# Nanobody design against an HNH endonuclease

Target, an HNH endonuclease: MAQRKGGFDWIRSNYGVPAKRGMRVIFDGRPGRIVSVDGQYLMLHLDGDPWDWRTRVHPTWRMEYLP

Starting nanobody, numbered sequentially along the chain: QVQLQESGGGLVQAGGSLTLSCAVSGLTFSIEFIGWFRQAPGKEREFVAAIRWSDGKTYYTDSVKGRFTISRDNAKNTVFLQMNSLKPEDTAVYYCAALRKYSPYTSIRPEDWDYWGQGTQVTVSS

Predicted starting complex, target first:
Amino acid sequence: MAQRKGGFDWIRSNYGVPAKRGMRVIFDGRPGRIVSVDGQYLMLHLDGDPWDWRTRVHPTWRMEYLP
Amino acid sequence: QVQLQESGGGLVQAGGSLTLSCAVSGLTFSIEFIGWFRQAPGKEREFVAAIRWSDGKTYYTDSVKGRFTISRDNAKNTVFLQMNSLKPEDTAVYYCAALRKYSPYTSIRPEDWDYWGQGTQVTVSS
């Protein structure tokens, strides 16, 4: 049974991470928040970046999900 | 395996305009973004603007929004930075840079960009 790639439900089930829209994270030591999904990737806004820039990251690569 | 060459720098009065060009050659299918960075004397290189190669979506640092426009000539692998309402604080060496596809992440930090031009000086007199 395959879920459609993309979307937060697929990301959570496929990678076992608690990712959701608006969630605070630390990526590679840089704090930010999850904005959206792009296929298998999360799109973040990291603190200090231009407000419309998105950093595309793999959900399991150097990611810390904050409570 | 991508080459970038800037042109169009010079001296301009405050309030004036200048257009920078970046000629892009080599394996252009491997590029995700072309961007402009700048470095003022004694300062770190900083992000100015970027354009996504595939669809032309643009991004700007806050200090240049409304004054600078990045664009691409689809027929000639050339990227432009139109700079209007120039201020003395825009004085810097401007670098064209490229970020390749399939990088582990996308970033505006200069150290994460793969290819760089030689730089072109922009001097804005008051």
């Amino acid at each position: 049974m395959a879920q459609r790639k993309g979307g937060f439900d697929w990301i959570r089930s496929n990678y076992g991470v608690p990712a959701k829209r608006g969630m605070r994270v630390i990526f590679d030591g840089r704090p930010g928040r999850i904005v959206s999904v792009d296929g298998q990737y999360l799109m973040l806004h990291l603190d200090g970046d231009p407000w419309d820039w998105r950093t595309r990251v793999h959900p399991t690569w150097r990611m810390e999900y904050l409570p | 395996q991508v080459q970038l060459q800037e042109s169009g720098g010079g001296l301009v009065q405050a309030g004036g305009s200048l257009t920078l060009s970046c000629a892009v050659s080599g394996l252009t299918f491997s590029i995700e973004f072309i961007g402009w960075f700048r470095q003022a004397p004694g300062k770190e290189r900083e992000f100015v603007a970027a354009i996504r190669w595939s669809d032309g979506k643009t991004y700007y640092t806050d200090s240049v929004k409304g004054r600078f426009t990045i664009s691409r000539d689809n027929a000639k692998n050339t990227v432009f930075l139109q700079m209007n309402s120039l201020k003395p604080e825009d004085t810097a060496v401007y670098y064209c840079a490229a970020l390749r596809k399939y990088s582990p992440y996308t970033s505006i930090r200069p150290e994460d960009w793969d290819y760089w031009g030689q730089g072109t000086q922009v001097t804005v007199s008051s």

Nothing was measured in a lab: the structures and the effect of each mutation were all computed predictions.

## CDR3 and CDR1 around target R30 and W53

The first variant carried R109H in the binder's CDR3, where the arginine had rested against target R30, bringing two positive charges close together. The mutation made predicted binding no different, and the starting design remained the baseline. H109 only grazed R30, so any relief of repulsion may have been offset by the loss of packing.

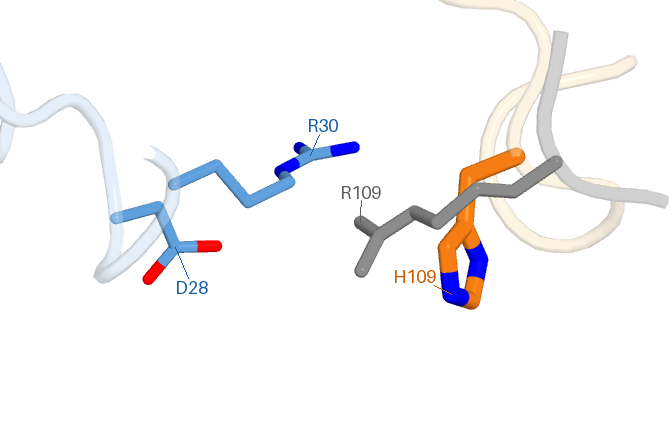
R109H near target D28 and R30, with the old side chain in gray, the new one in orange and target residues in blue. Here and below, any dashes link polar atoms that lie close in one sampled model; the description keeps to bonds found in a majority of the models.

Y102I and S107V were introduced together in CDR3. Y102 had made only light contact with target R56, and S107 with target R30 and W53. Edited this way, the binder was expected to bind far less strongly. It could not be placed on the target with confidence, and this variant alone did not show which mutation was responsible.

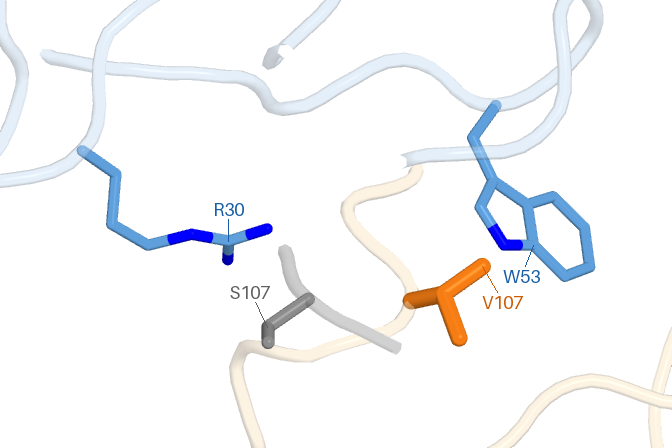
S107V with target R30 and W53.

I108N replaced a CDR3 isoleucine that had packed against D49, P50 and W53 in a target loop. Introduced into the binder, it gave a predicted affinity that was severely compromised. No reliable binding mode emerged. A polar amide was probably a poor substitute for hydrocarbon next to the proline and tryptophan rings.

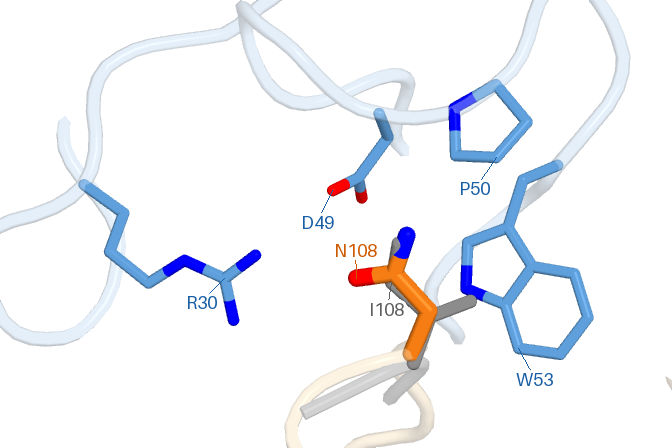
I108N with target R30, D49, P50 and W53.

In CDR1, F33S replaced a phenylalanine that had lain against target W53. Against the target, it made for a much worse binder in the prediction, with no dependable pose. Serine is too small to cover a tryptophan as a phenyl ring does, which likely left W53 without one of its main partners.

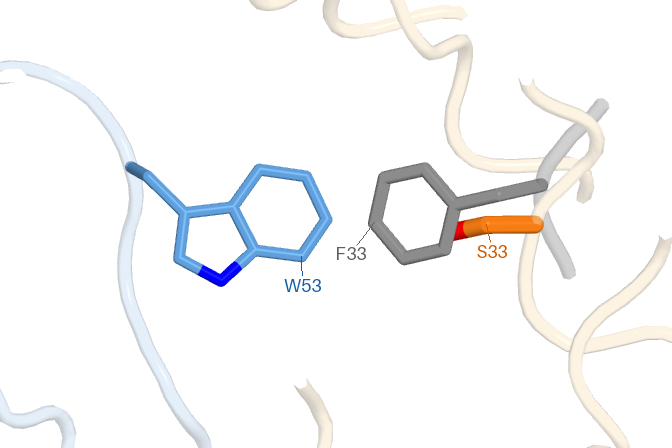
F33S with target W53.

I108G removed the binder side chain that had met target D49, P50 and W53. It made computed binding far weaker, and the binder's position became uncertain. Glycine offers no side chain to pack with and loosens the backbone, and either could have undermined this stretch of CDR3.

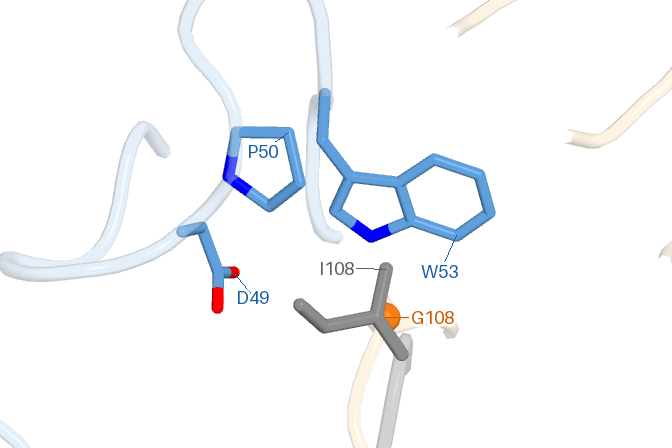
I108G with target D49, P50 and W53.

S107V was then tested alone, at the serine that had brushed target R30 and W53. With this single change, the binder was predicted to bind much less strongly, again without a trustworthy pose. S107V was therefore enough to account for the earlier double mutant's loss, while the effect of Y102I stayed unknown. The serine's faint contacts did not explain so large a drop; the loop may have needed its hydroxyl or lacked room for a branched side chain.

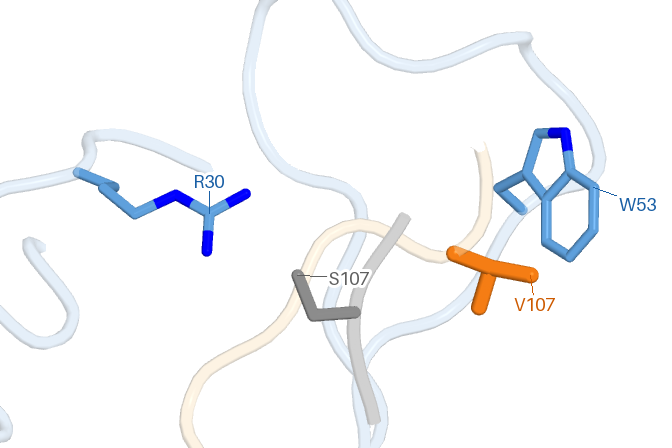
S107V alone, with target R30 and W53.

## Target residues 49 to 56

T106V exchanged a hydroxyl for a methyl group in CDR3. The threonine's side chain had hydrogen-bonded to the backbone of target R54 and R56 and packed on R56, while its own backbone bonded to target T55 and R56. The modelled affinity was conserved, and the baseline did not change. V106 kept the backbone-to-backbone bond with R56 and packed on both R56 and W53. Valine has nearly the shape of threonine, and the added packing may have made up for the missing hydrogen bonds.

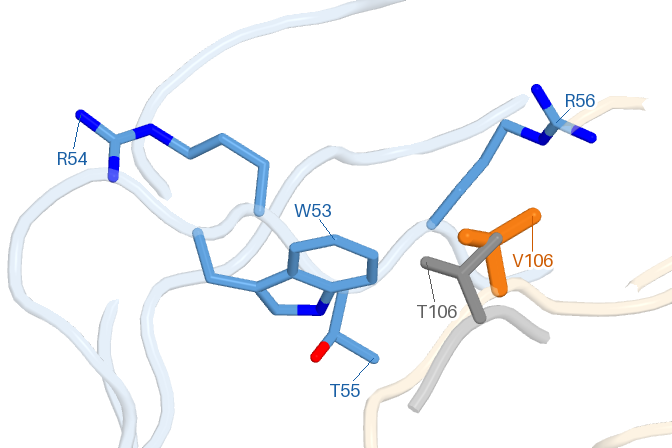
T106V with target W53, R54, T55 and R56.

In CDR2, Y59R replaced a tyrosine that had rested on target D52 and W53. It made for a worse binder by prediction, and no convincing complex was obtained. Although arginine can pair with aspartate, the result suggested that a flat aromatic ring mattered more here than a complementary charge.

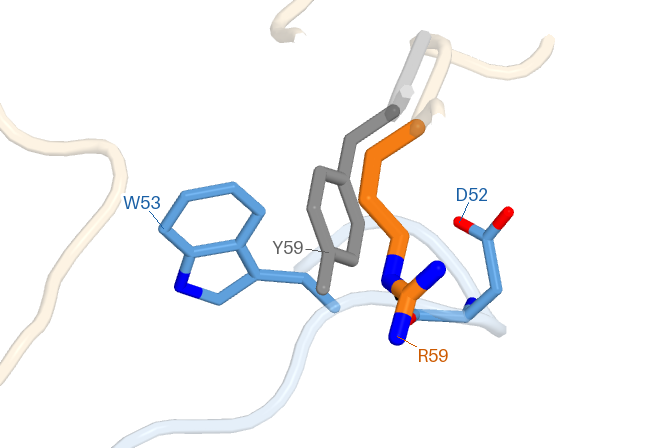
Y59R with target D52 and W53.

I108D put a carboxylate where the binder's isoleucine had contacted target D49, P50 and W53. The mutation made predicted binding much weaker and left the pose unresolved. Like asparagine and glycine, aspartate gave up hydrophobic bulk, and its charge would probably also have been repelled by D49.

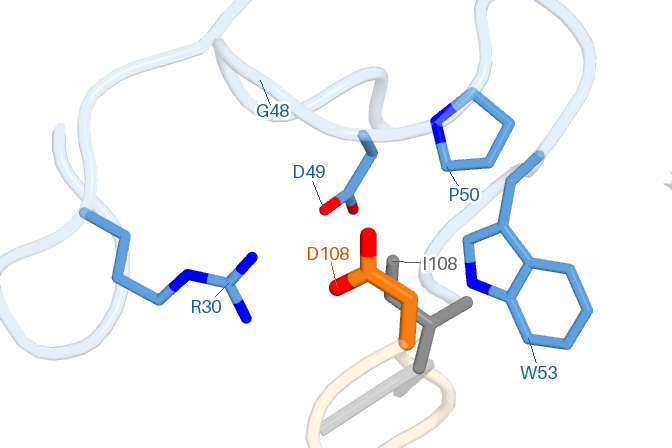
I108D laid onto the earlier design's pose, with target R30, G48, D49, P50 and W53.

## CDR3 beside target F27 and V57

Y105N shortened a binder side chain that had packed against F27 and V57, both in target strands. So edited, the binder was expected to bind far more strongly, and this variant became the baseline. N105 still touched F27 but no longer packed on V57. Elsewhere, binder A50 came against target W53, and the backbone of binder T106 lost its bond to target T55. These contacts did not readily explain the size of the gain. Possibly the tyrosine had been too bulky, and the smaller residue let the binder settle more comfortably.

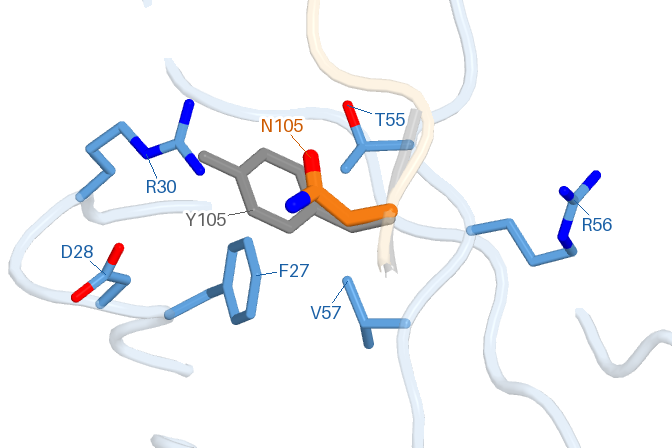
Y105N with target F27, D28, R30, T55, R56 and V57.

Next to it, P104L replaced a binder proline that had only skimmed target R56 and V57. Introduced into the new baseline, it left the computed affinity about the same and was not kept. L104 reached target W61, but that packing may have been too peripheral to matter, or balanced by the loss of proline's rigidity.

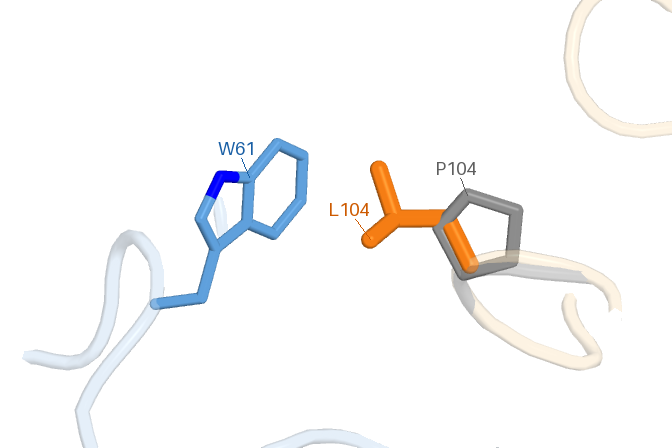
P104L with target W61.

## The W53 loop and the charged residues D28 and R56

One variant combined I108L and E111K in CDR3. In the baseline, I108 had packed on target D49 and W53, and E111 had made no consistent contact with the target. Together the mutations made for a better predicted binder, and both were carried into the baseline. L108 touched target P50 as well as D49 and W53, while binder A50 lost its contact with W53. K111 formed a salt bridge with target D28, though it also lay near the positive target R62. A better hydrophobic fit and the new charge pair were both plausible causes, but neither mutation was tested alone.

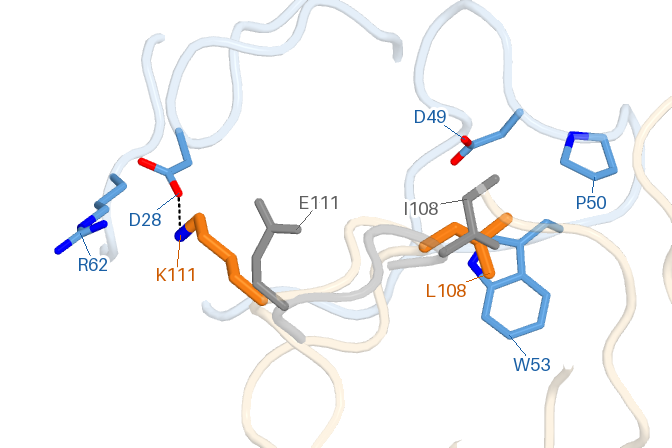
I108L and E111K with target D28, D49, P50, W53 and R62.

Y59W enlarged the CDR2 ring that had packed on target D52 and W53. It made modelled binding no different, so the tyrosine stayed. W59 kept both contacts and added a hydrogen bond to the backbone of D52. However, binder K57 lost its salt bridge with D52, L108 lost its packing on target D49, and K111 was no longer close to target R62. The gains and losses seemed to cancel. Alongside Y59R, this pointed to a preference for an aromatic residue at 59.

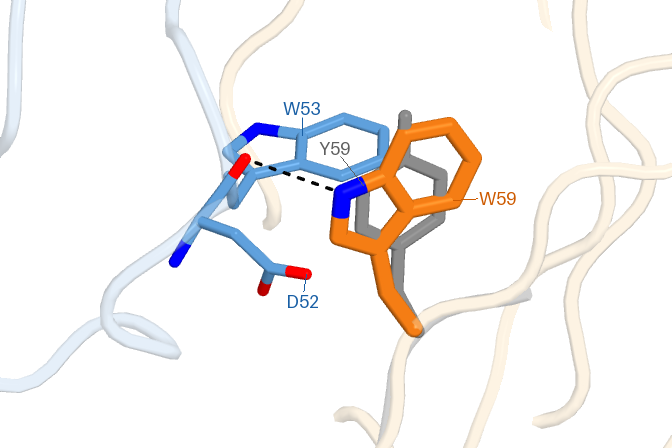
Y59W with target D52 and W53.

T106E was made at the binder threonine that, in this baseline, had packed on target R56 and hydrogen-bonded with target W53, R54 and R56. With the glutamate, the binder was predicted to bind far less strongly. E106 kept the backbone bond and packing with R56 and formed a salt bridge to it, but the other hydrogen bonds disappeared. Binder E32 lost its own salt bridge with R56, L108 slipped off target D49, and S107 came against target T55. The new charge pair thus appeared to displace an existing one. Since valine had been tolerated earlier, glutamate's length and charge were likelier causes than the missing hydroxyl.

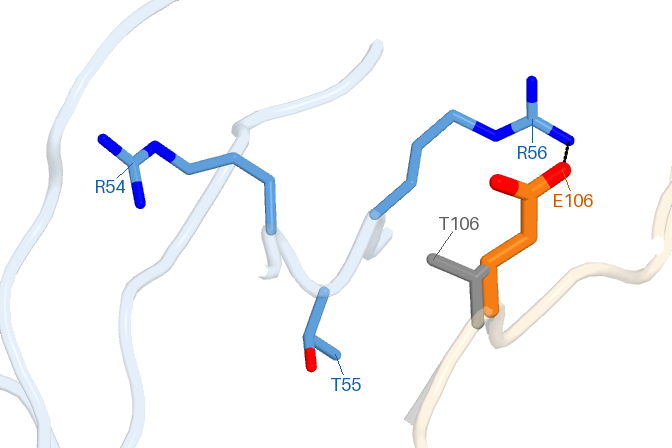
T106E with target R54, T55 and R56.

L108Y and K111Q were applied together. The binder's leucine had packed on target D49, P50 and W53, and its lysine had paired with target D28 while sitting near R62. The pair gave an expected affinity that was badly compromised, with no credible pose. Tyrosine may have been too large for the site, and glutamine cannot form the salt bridge, but the two effects could not be separated.

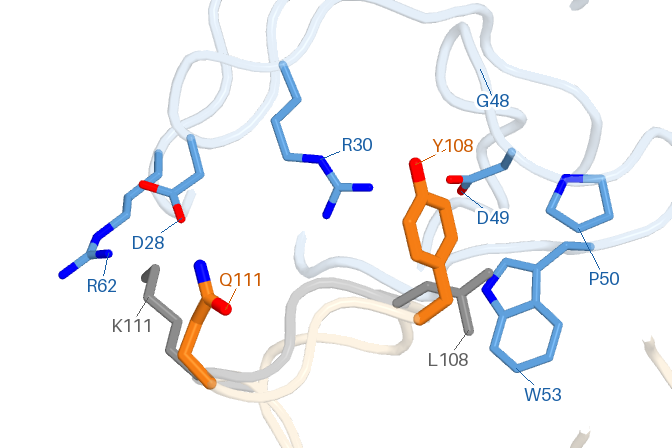
L108Y and K111Q with target D28, R30, G48, D49, P50, W53 and R62.

F33Y added a hydroxyl to the CDR1 ring that had lain against target W53. It made for an essentially unchanged binder in the prediction and was not adopted. Y33 packed on W53 just as the phenylalanine had, suggesting that the ring did the work and the hydroxyl mattered little.

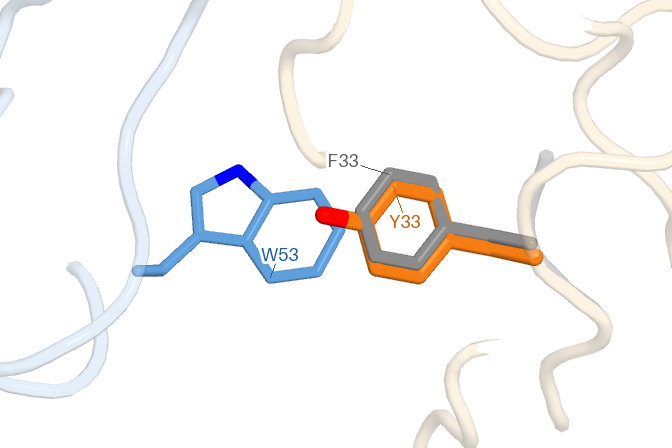
F33Y with target W53.

L108V shortened the binder side chain that had spanned target D49, P50 and W53. It made computed binding far weaker. V108 packed only on W53, and binder A50 regained its contact with that tryptophan. Hydrophobic character alone was evidently insufficient: valine seemed too short to reach across the loop as leucine and isoleucine had.

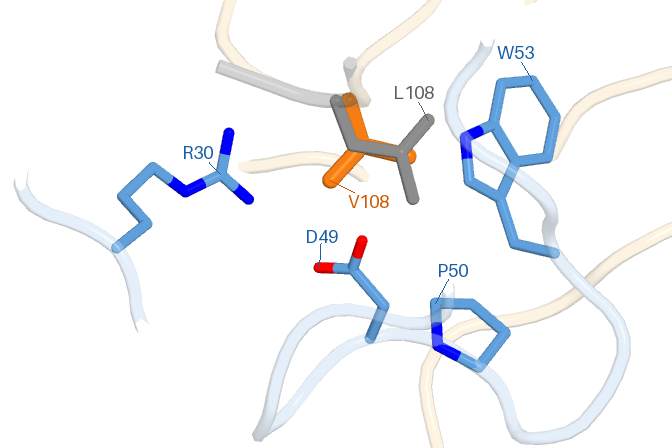
L108V with target R30, D49, P50 and W53.

F33M in CDR1 was combined with W113Y in CDR3. F33 had packed on target W53, which W113 had only just reached. Carrying both, the binder was expected to bind much less strongly, and its placement was unreliable. Losing the ring at 33 would fit the serine and tyrosine results, but W113 may also have supported the shape of CDR3, so neither mutation could be singled out.

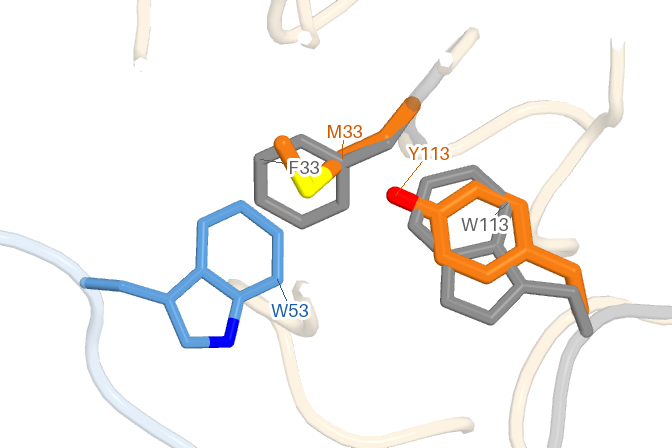
F33M and W113Y laid onto the earlier design's pose, with target W53.

R109H was tested again, now alongside N105, L108 and K111. Here the binder's arginine had formed a salt bridge with target D28, as well as packing against the like-charged target R30. The mutation gave a predicted affinity that was improved, and it joined the baseline. H109 packed on R30 without the charge conflict, although it gave up the salt bridge. Unlike in the starting design, the histidine kept its packing and K111 was present to pair with D28, which may explain why the same mutation helped only in this setting.

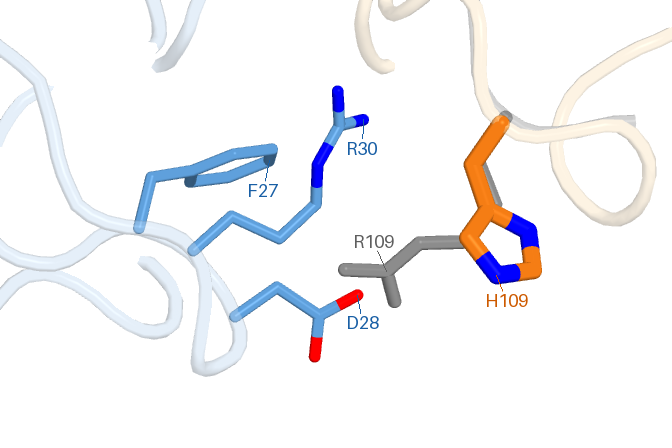
R109H with target F27, D28 and R30.

## The resulting complex

The best design carried Y105N, I108L, R109H and E111K, all in CDR3. It was predicted to bind far better than the starting nanobody, with a confidently modelled interface.

Final sequence: QVQLQESGGGLVQAGGSLTLSCAVSGLTFSIEFIGWFRQAPGKEREFVAAIRWSDGKTYYTDSVKGRFTISRDNAKNTVFLQMNSLKPEDTAVYYCAALRKYSPNTSLHPKDWDYWGQGTQVTVSS

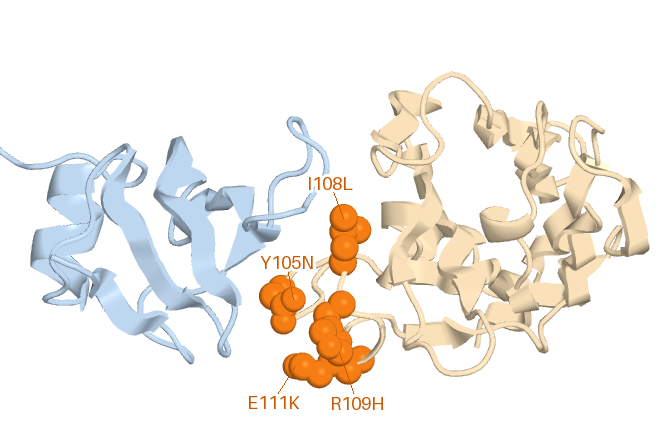
The whole final complex, with the target in pale blue, the binder in pale orange and side chains that differ from the start as orange spheres.

## What the target wants from a binder

The predictions favored enclosing target W53 with binder positions 33, 59 and 108, while framework F47 packed on the neighboring target P50. Position 33 accepted phenylalanine or tyrosine but not serine, and 59 accepted tyrosine or tryptophan but not arginine. Position 108 called for leucine or isoleucine; shorter, polar and acidic replacements all fared much worse.

Along the target strand containing R56, the predictions favored a compact, uncharged threonine or valine at binder position 106, keeping the backbone hydrogen bond and leaving the salt bridge to binder E32. Asparagine was strongly preferred to tyrosine at 105, beside target F27. Serine was best retained at 107, where it hydrogen-bonded to target R30 in the final design.

Among the charged contacts, the favored design paired binder K57 with target D52 and K111 with target D28, though neither lysine's contribution was isolated. In that setting, histidine suited position 109 better than arginine, next to target R30. The changes to avoid, according to the predictions, were stripping away the packing around W53, placing valine at 107, and adding an acid at 106 that could compete for R56.